The target is a CheW-like domain-containing protein from Bacillota, and the sequence used here may be a single domain of it. Its binding site spans a helix and the neighboring strands and loops, with a hydrophobic center and several acidic residues around the rim.

Target sequence: MKKVYLKEEFKKLNEYPIEVIENIRGTISILNKAYGIDRDIESDLGGYIVIAENIVDIEILKQDKLQGLIPEYTDIIECSEGVNWTSSLFLLSSDYAIVVVTTEELSKFLLE

Starting design, a 75-residue minibinder: SERLRRRQRFFGRMIYDVAKKADKKLADQIAAVLFDPGKKGEARRLVAKRAKKMPEDLAKFLTAALEFFQENLLQ

Structure prediction before any mutation:
């Protein structure tokens, strides 16, 4: 599981499909404008993006952060190479948001 | 370019779906002006008029998403 709100983690995005990187970069800008995720804090305050790469990541997120929450939206990131991904927005109380980016297959476990 | 069109679709769909969560009529109104560079700011004004009738978190996200779209995807 990768949290995409640290400057160092952002530099590691090159391993993902370009469409996923584009979605993440735009979503970070939106979250920062809305909730202030680029305030140089390494915390869960405000908003951030998590890349879930396996079922264990999904289970940890559901247990620790998303307990019973339904995403405000889920969008398909259509990728020109390989499998499609999804982006799911969870709005939390107190001006807090989590966006979960994962493969389309893994998103089924996230959204159940 | 193809990349720009793809980004416009991603974030345009995101904006529509979030707005529809609050009010489908609002979402349709935003969609009608979202891609028109000559109507920059119109979608944000539509959201501002409805902001007190929707959850604050939703209004904040939608406003930020529209600002991002207008600044980065419409020139």
């Amino acid at each position: 599981m990768k949290k995409v709100y640290l400057k160092e983690e952002f530099k590691k995005l090159n391993e993902y499909p370009i469409e996923v990187i584009e979605n993440i970069r735009g979503t970070i800008s939106i979250l920062n404008k809305a909730y202030g995720i680029d305030r140089d804090i390494e915390s869960d305050l405000g908003g951030y993006i998590v890349i879930a790469e396996n079922i264990v990541d999904i289970e940890i997120l559901k247990q620790d952060k998303l307990q019973g929450l339904i995403p405000e939206y889920t969008d398909i990131i259509e990728c020109s190479e390989g499998v499609n991904w999804t982006s799911s927005l969870f709005l939390l109380s107190s001006d807090y948001a989590i966006v979960v980016v994962t493969t389309e297959e893994l998103s089924k476990f996230l959204l159940e | 370019s193809e990349r720009l069109r793809r980004r416009q679709r991603f974030f345009g769909r995101m904006i529509y779906d979030v707005a529809k969560k609050a009010d489908k009529k609002l979402a349709d109104q935003i969609a009608a002006v979202l891609f028109d560079p000559g109507k920059k700011g119109e979608a944000r004004r539509l959201v501002a008029k409805r902001a007190k009738k929707m959850p604050e978190d939703l209004a904040k996200f939608l406003t930020a998403a529209l600002e991002f779209f207008q600044e980065n995807l419409l020139q």

The binder meets the site with helices 1 and 4. Each round changes binder residues in the current lead, the best design so far. All structures, and all gains, losses and neutral results, are computed rather than measured.

Round 1 introduces R3Y and K21H in helix 1, where R3 forms a salt bridge with target E22 and K21 with target E72. Predicted affinity falls sharply. Y3 rests against E22 and H21 hydrogen-bonds to E72, but neither salt bridge survives, which may contribute to the loss. The starting design remains the current lead.

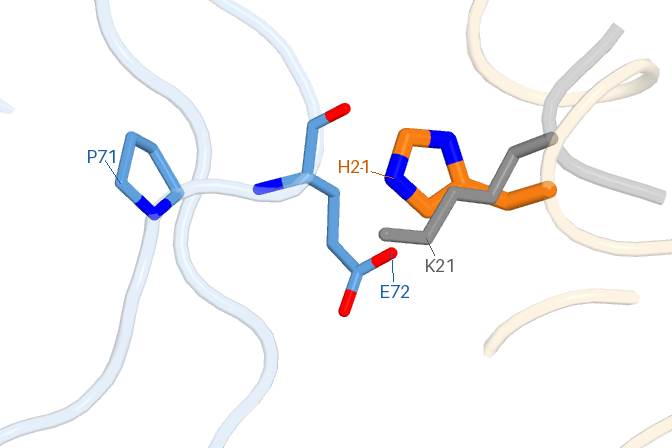
K21H beside target P71 and E72, with the old side chain gray, the new one orange and target residues blue. Here and below, any dashes link polar atoms that lie close in one sampled model; the text follows the consensus of the predictions, so the two can differ.

Round 2 makes T63I and F68Y in helix 4. T63 has no lasting target contact, while F68 lies against target G26, S29 and I30. The modelled interface improves. Y68 covers the same patch, I63 stays clear of the target, and binder R9 gains contacts with target D75 and I76. Contacts at the changed positions do not explain the gain. Both changes are carried forward.

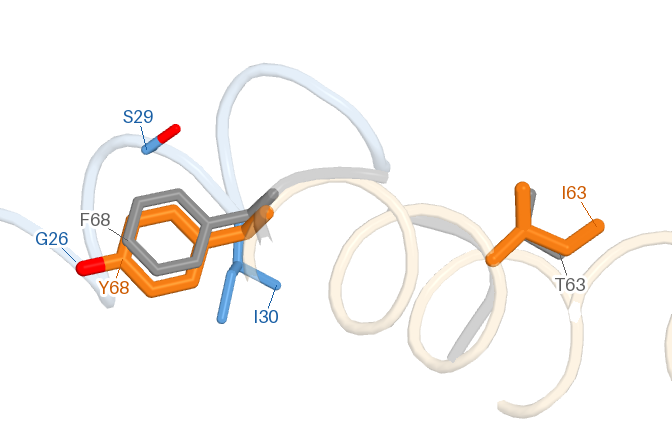
F68Y and T63I, with target G26, S29 and I30.

Round 3 tries F11Q and M14W in helix 1. F11 touches target N23, G26 and I30, and M14 touches target Y73. The pair is predicted to be very harmful, leaving no reliable binding arrangement. Glutamine may leave a hydrophobic patch uncovered, or tryptophan may crowd the interface.

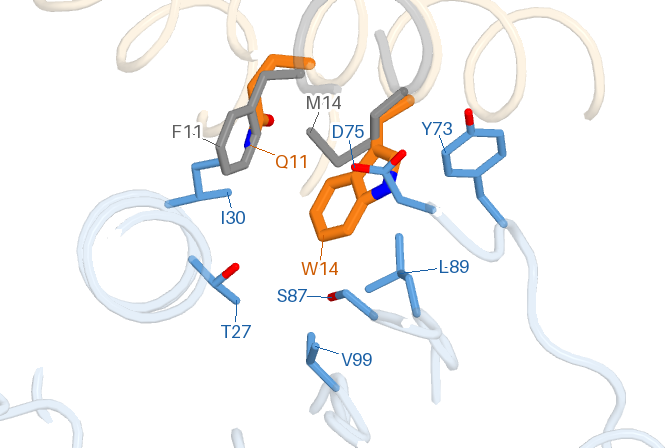
M14W and F11Q among target T27, I30, Y73 and L89.

Round 4 combines R7H and D57Q. R7 pairs with target E22, while D57, in helix 4, contacts target S93 and S94 and makes a backbone hydrogen bond to target Y35. The variant is predicted to bind more weakly. Q57 keeps that bond and reaches target L91, but H7 touches E22 without a salt bridge, a plausible cost.

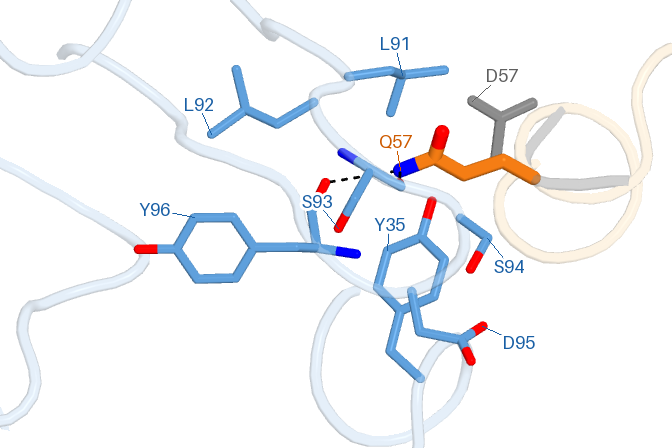
D57Q near target Y35, L91, S93 and S94.

In round 5, M14H replaces the methionine against target Y73, and D57R the aspartate beside target Y35, S93 and S94. The modelled interface deteriorates greatly, although H14 hydrogen-bonds to target D75 and R57 pairs with target E72. These bonds may not repay the cost of burying a polar histidine and losing the contacts of binder R9.

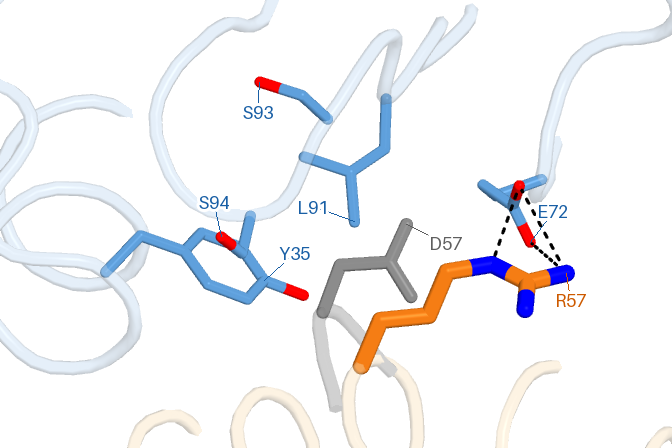
D57R with target Y35, E72 and L91.

Round 6 brings R6S and A65F. In helix 1, R6 pairs with target E19 and touches E78 and S80; in helix 4, A65 sits against target I30. Predicted affinity drops steeply, and the binder's placement becomes uncertain. A lost charge pair, a ring forced into an alanine's space, or both could be responsible.

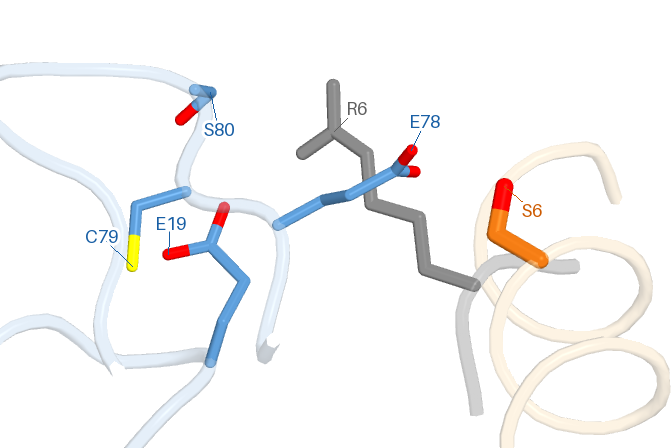
R6S drawn in the current lead's pose, near target E19, E78 and S80.

Round 7 changes two neighbors in helix 4, D57H and L58R. D57 adjoins target Y35, S93 and S94, and L58 only grazes target L91. Together they are predicted to be harmless. H57 meets L91 and S94, and R58 forms a salt bridge with target E72, perhaps offsetting the lost Y35 bond and binder R9 contacts. Neither change is kept.

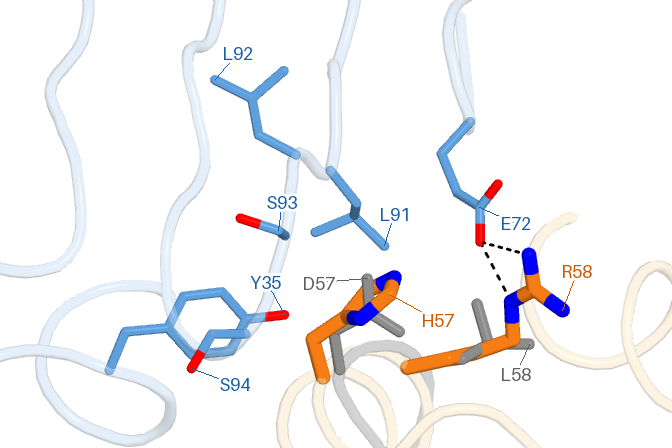
D57H and L58R beside target Y35, E72, L91 and S94.

Round 8 pairs R3S with D57P. R3 touches target I18 and forms a salt bridge with E22, while D57 contacts target Y35, S93 and S94. Predicted affinity holds about steady, and the current lead stays. S3 hydrogen-bonds to E22, and P57 retains the backbone bond to Y35. Binder R6 shifts its salt bridge from target E19 to E22, possibly compensating for the missing arginine.

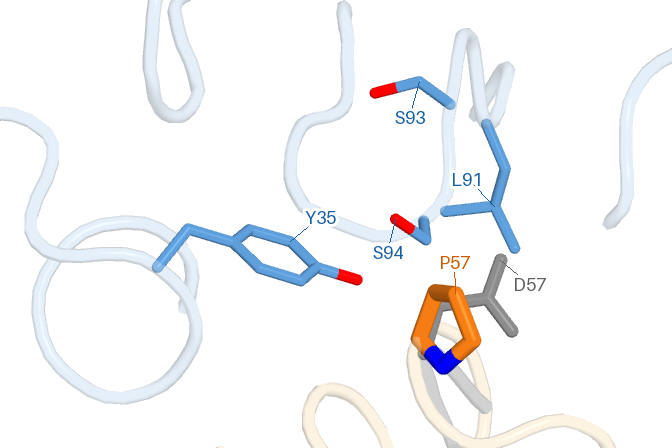
D57P with target Y35, L91, S93 and S94.

Round 9 tests R3Y and Y68V, replacing the arginine at target I18 and E22 and the ring over target G26, S29 and I30. The variant is predicted to bind far more weakly. Y3 touches E22 without pairing charges, and V68 contacts target S29, I30 and K33 but misses G26. Glycine leaves a hollow that a ring probably fills better, though R3Y, also present in round 1, may share the blame.

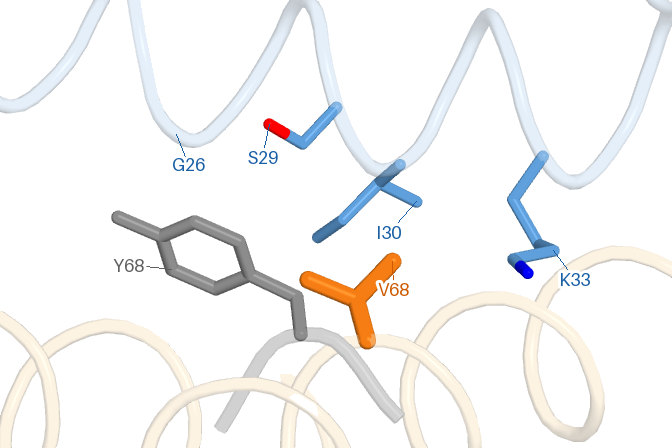
Y68V against target G26, S29, I30 and K33.

Round 10 applies F11S and Y68E to two rings that both touch target G26 and I30. Predicted affinity falls heavily, with no dependable model of the complex. A small hydroxyl side chain and a carboxylate are probably poor covers for this nonpolar face of the target helix.

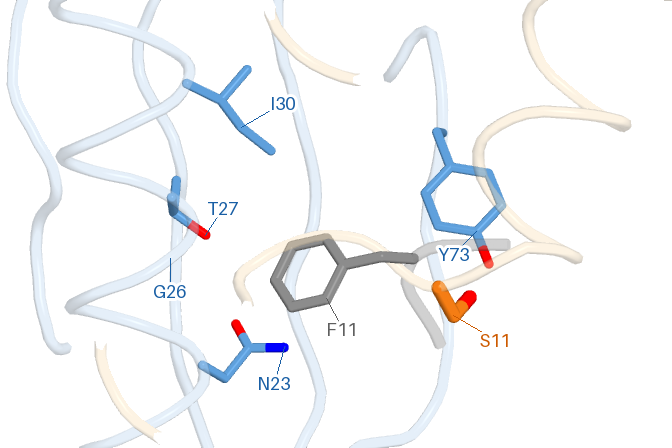
F11S drawn in the current lead's pose, near target N23, G26 and I30.

Round 11 joins R6S to A65I, altering the partner of target E19 and the alanine against target I30. The combination is predicted to be severely harmful, and the binder finds no convincing position. Isoleucine may be too bulky here, but because round 6 also includes R6S, crowding cannot be separated from loss of charge.

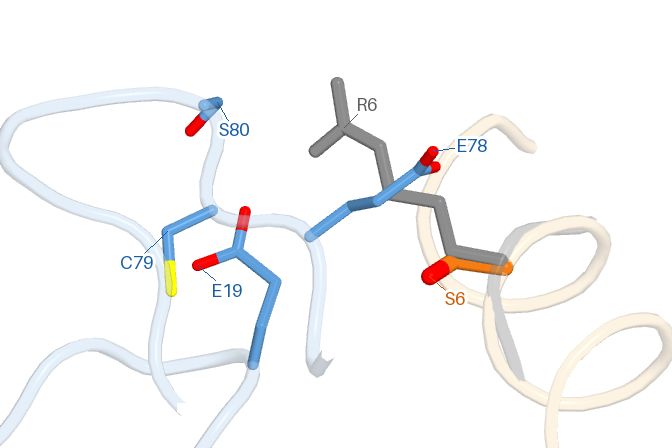
R6S beside target E19, E78, C79 and S80, in the current lead's pose.

Round 12 makes F11T and V18L in helix 1. F11 covers target N23, G26 and I30, whereas V18 just brushes target Y73. The modelled interface deteriorates markedly. L18 reaches target E72, but T11 keeps only a faint contact with I30. As in rounds 3 and 10, losing the phenyl ring is a likely cause.

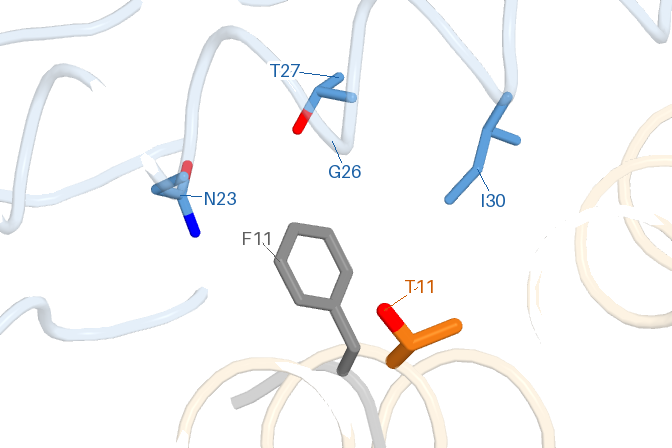
F11T with target N23, G26, T27 and I30.

Round 13 introduces R3P and F61N. R3 contacts target I18 and E22, and F61, in helix 4, nestles among target I30, L31 and L89. Predicted affinity plunges, and no trustworthy bound structure emerges. Asparagine is the stronger suspect, since its small polar amide suits this hydrophobic cluster poorly.

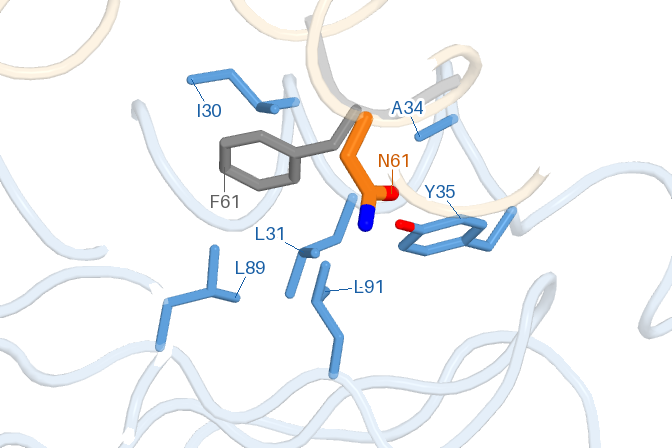
F61N drawn in the current lead's pose, among target I30, L31, Y35 and L89.

Round 14 tries F11Y and A65F. Both original residues touch target I30, and F11 also meets target N23 and G26. The variant is predicted to bind much more weakly, and its position on the target is unresolved. The added hydroxyl may be buried without a partner, or the new ring at position 65 may push the helices apart.

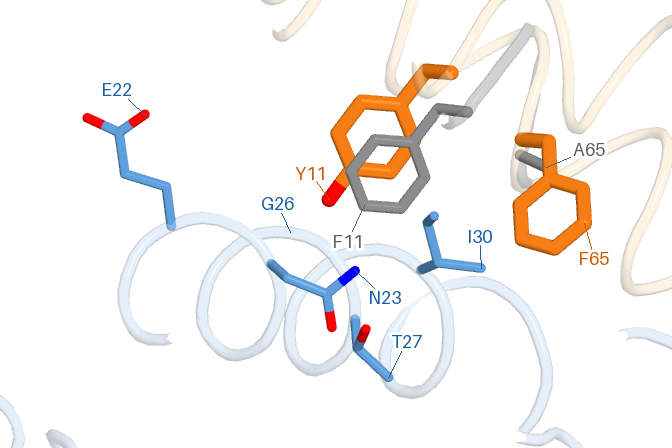
F11Y and A65F near target N23, G26, T27 and I30.

Round 15 combines R3P and R6K, replacing the arginines paired with target E22 and E19, respectively. Predicted affinity is essentially unchanged, so the current lead stands. P3 hardly reaches E22, while K6 preserves the E19 salt bridge, suggesting that a positive charge is enough there. Tolerance of proline here also points to F61N as the main problem in round 13.

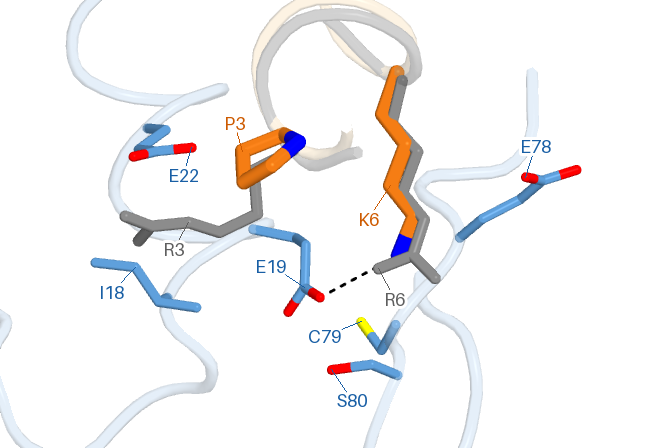
R6K and R3P with target I18, E19, E22 and E78.

Round 16 makes D17S and D57Y. D17, in helix 1, lies against target Y73, and D57 adjoins target Y35, S93 and S94. Predicted affinity rises. S17 keeps the Y73 contact and hydrogen-bonds to the backbone of target E72. Y57 retains the Y35 bond and spreads over target L91, L92, S93 and D95. Broader packing and less negative charge near an acidic surface may both help, though neither change is tested alone. Both are kept.

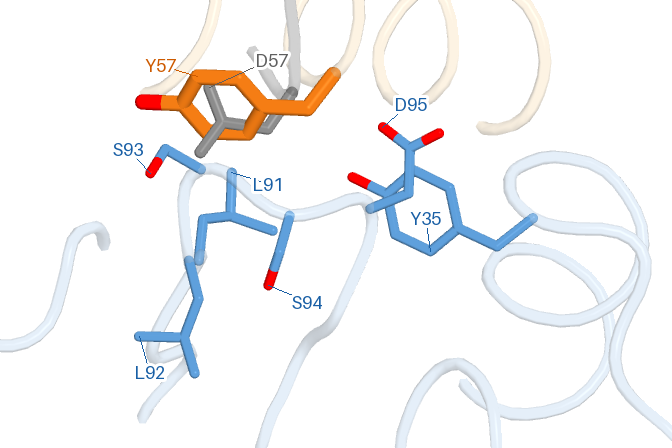
D57Y beside target Y35, L91, L92, S93 and D95.

The best design overall carries D17S, D57Y, T63I and F68Y. It has a confidently modelled interface and is predicted to bind far more tightly than the starting design.

Final sequence: SERLRRRQRFFGRMIYSVAKKADKKLADQIAAVLFDPGKKGEARRLVAKRAKKMPEYLAKFLIAALEYFQENLLQ

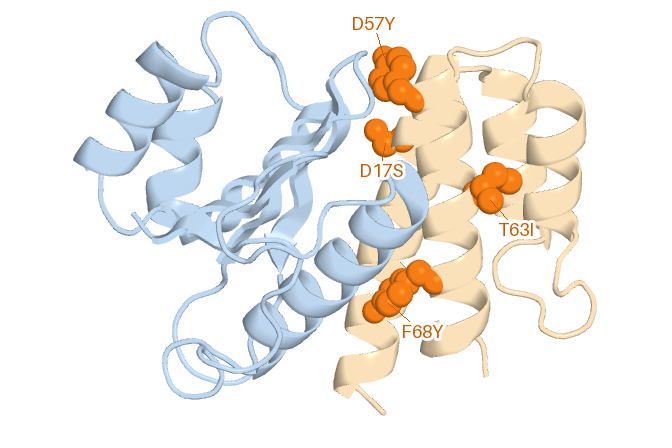
The final complex, with the target pale blue, the binder pale orange and side chains that differ from the start as orange spheres.

The predictions favor a binder with an aromatic center: F11 and Y68 over target G26 and I30, and F61 among target I30, L31 and L89. Beside these, they favor a small A65 and a flexible, nonpolar M14. Variants that make these central positions smaller and more polar, or add bulk at 11, 14 or 65, fare poorly, although paired changes leave each residue's share uncertain.

At the rim, the favored design sets binder R6, R7, R13 and K21 against target E19, E22, D75 and E72, respectively. Lysine appears to serve at position 6, while position 3 can accept serine or proline but fares badly in both pairs containing tyrosine. Position 57 tolerates several side chains and does best as a tyrosine along target L91 to D95, together with serine at 17. Above all, the predictions argue against stripping or crowding the hydrophobic center, even in exchange for new hydrogen bonds.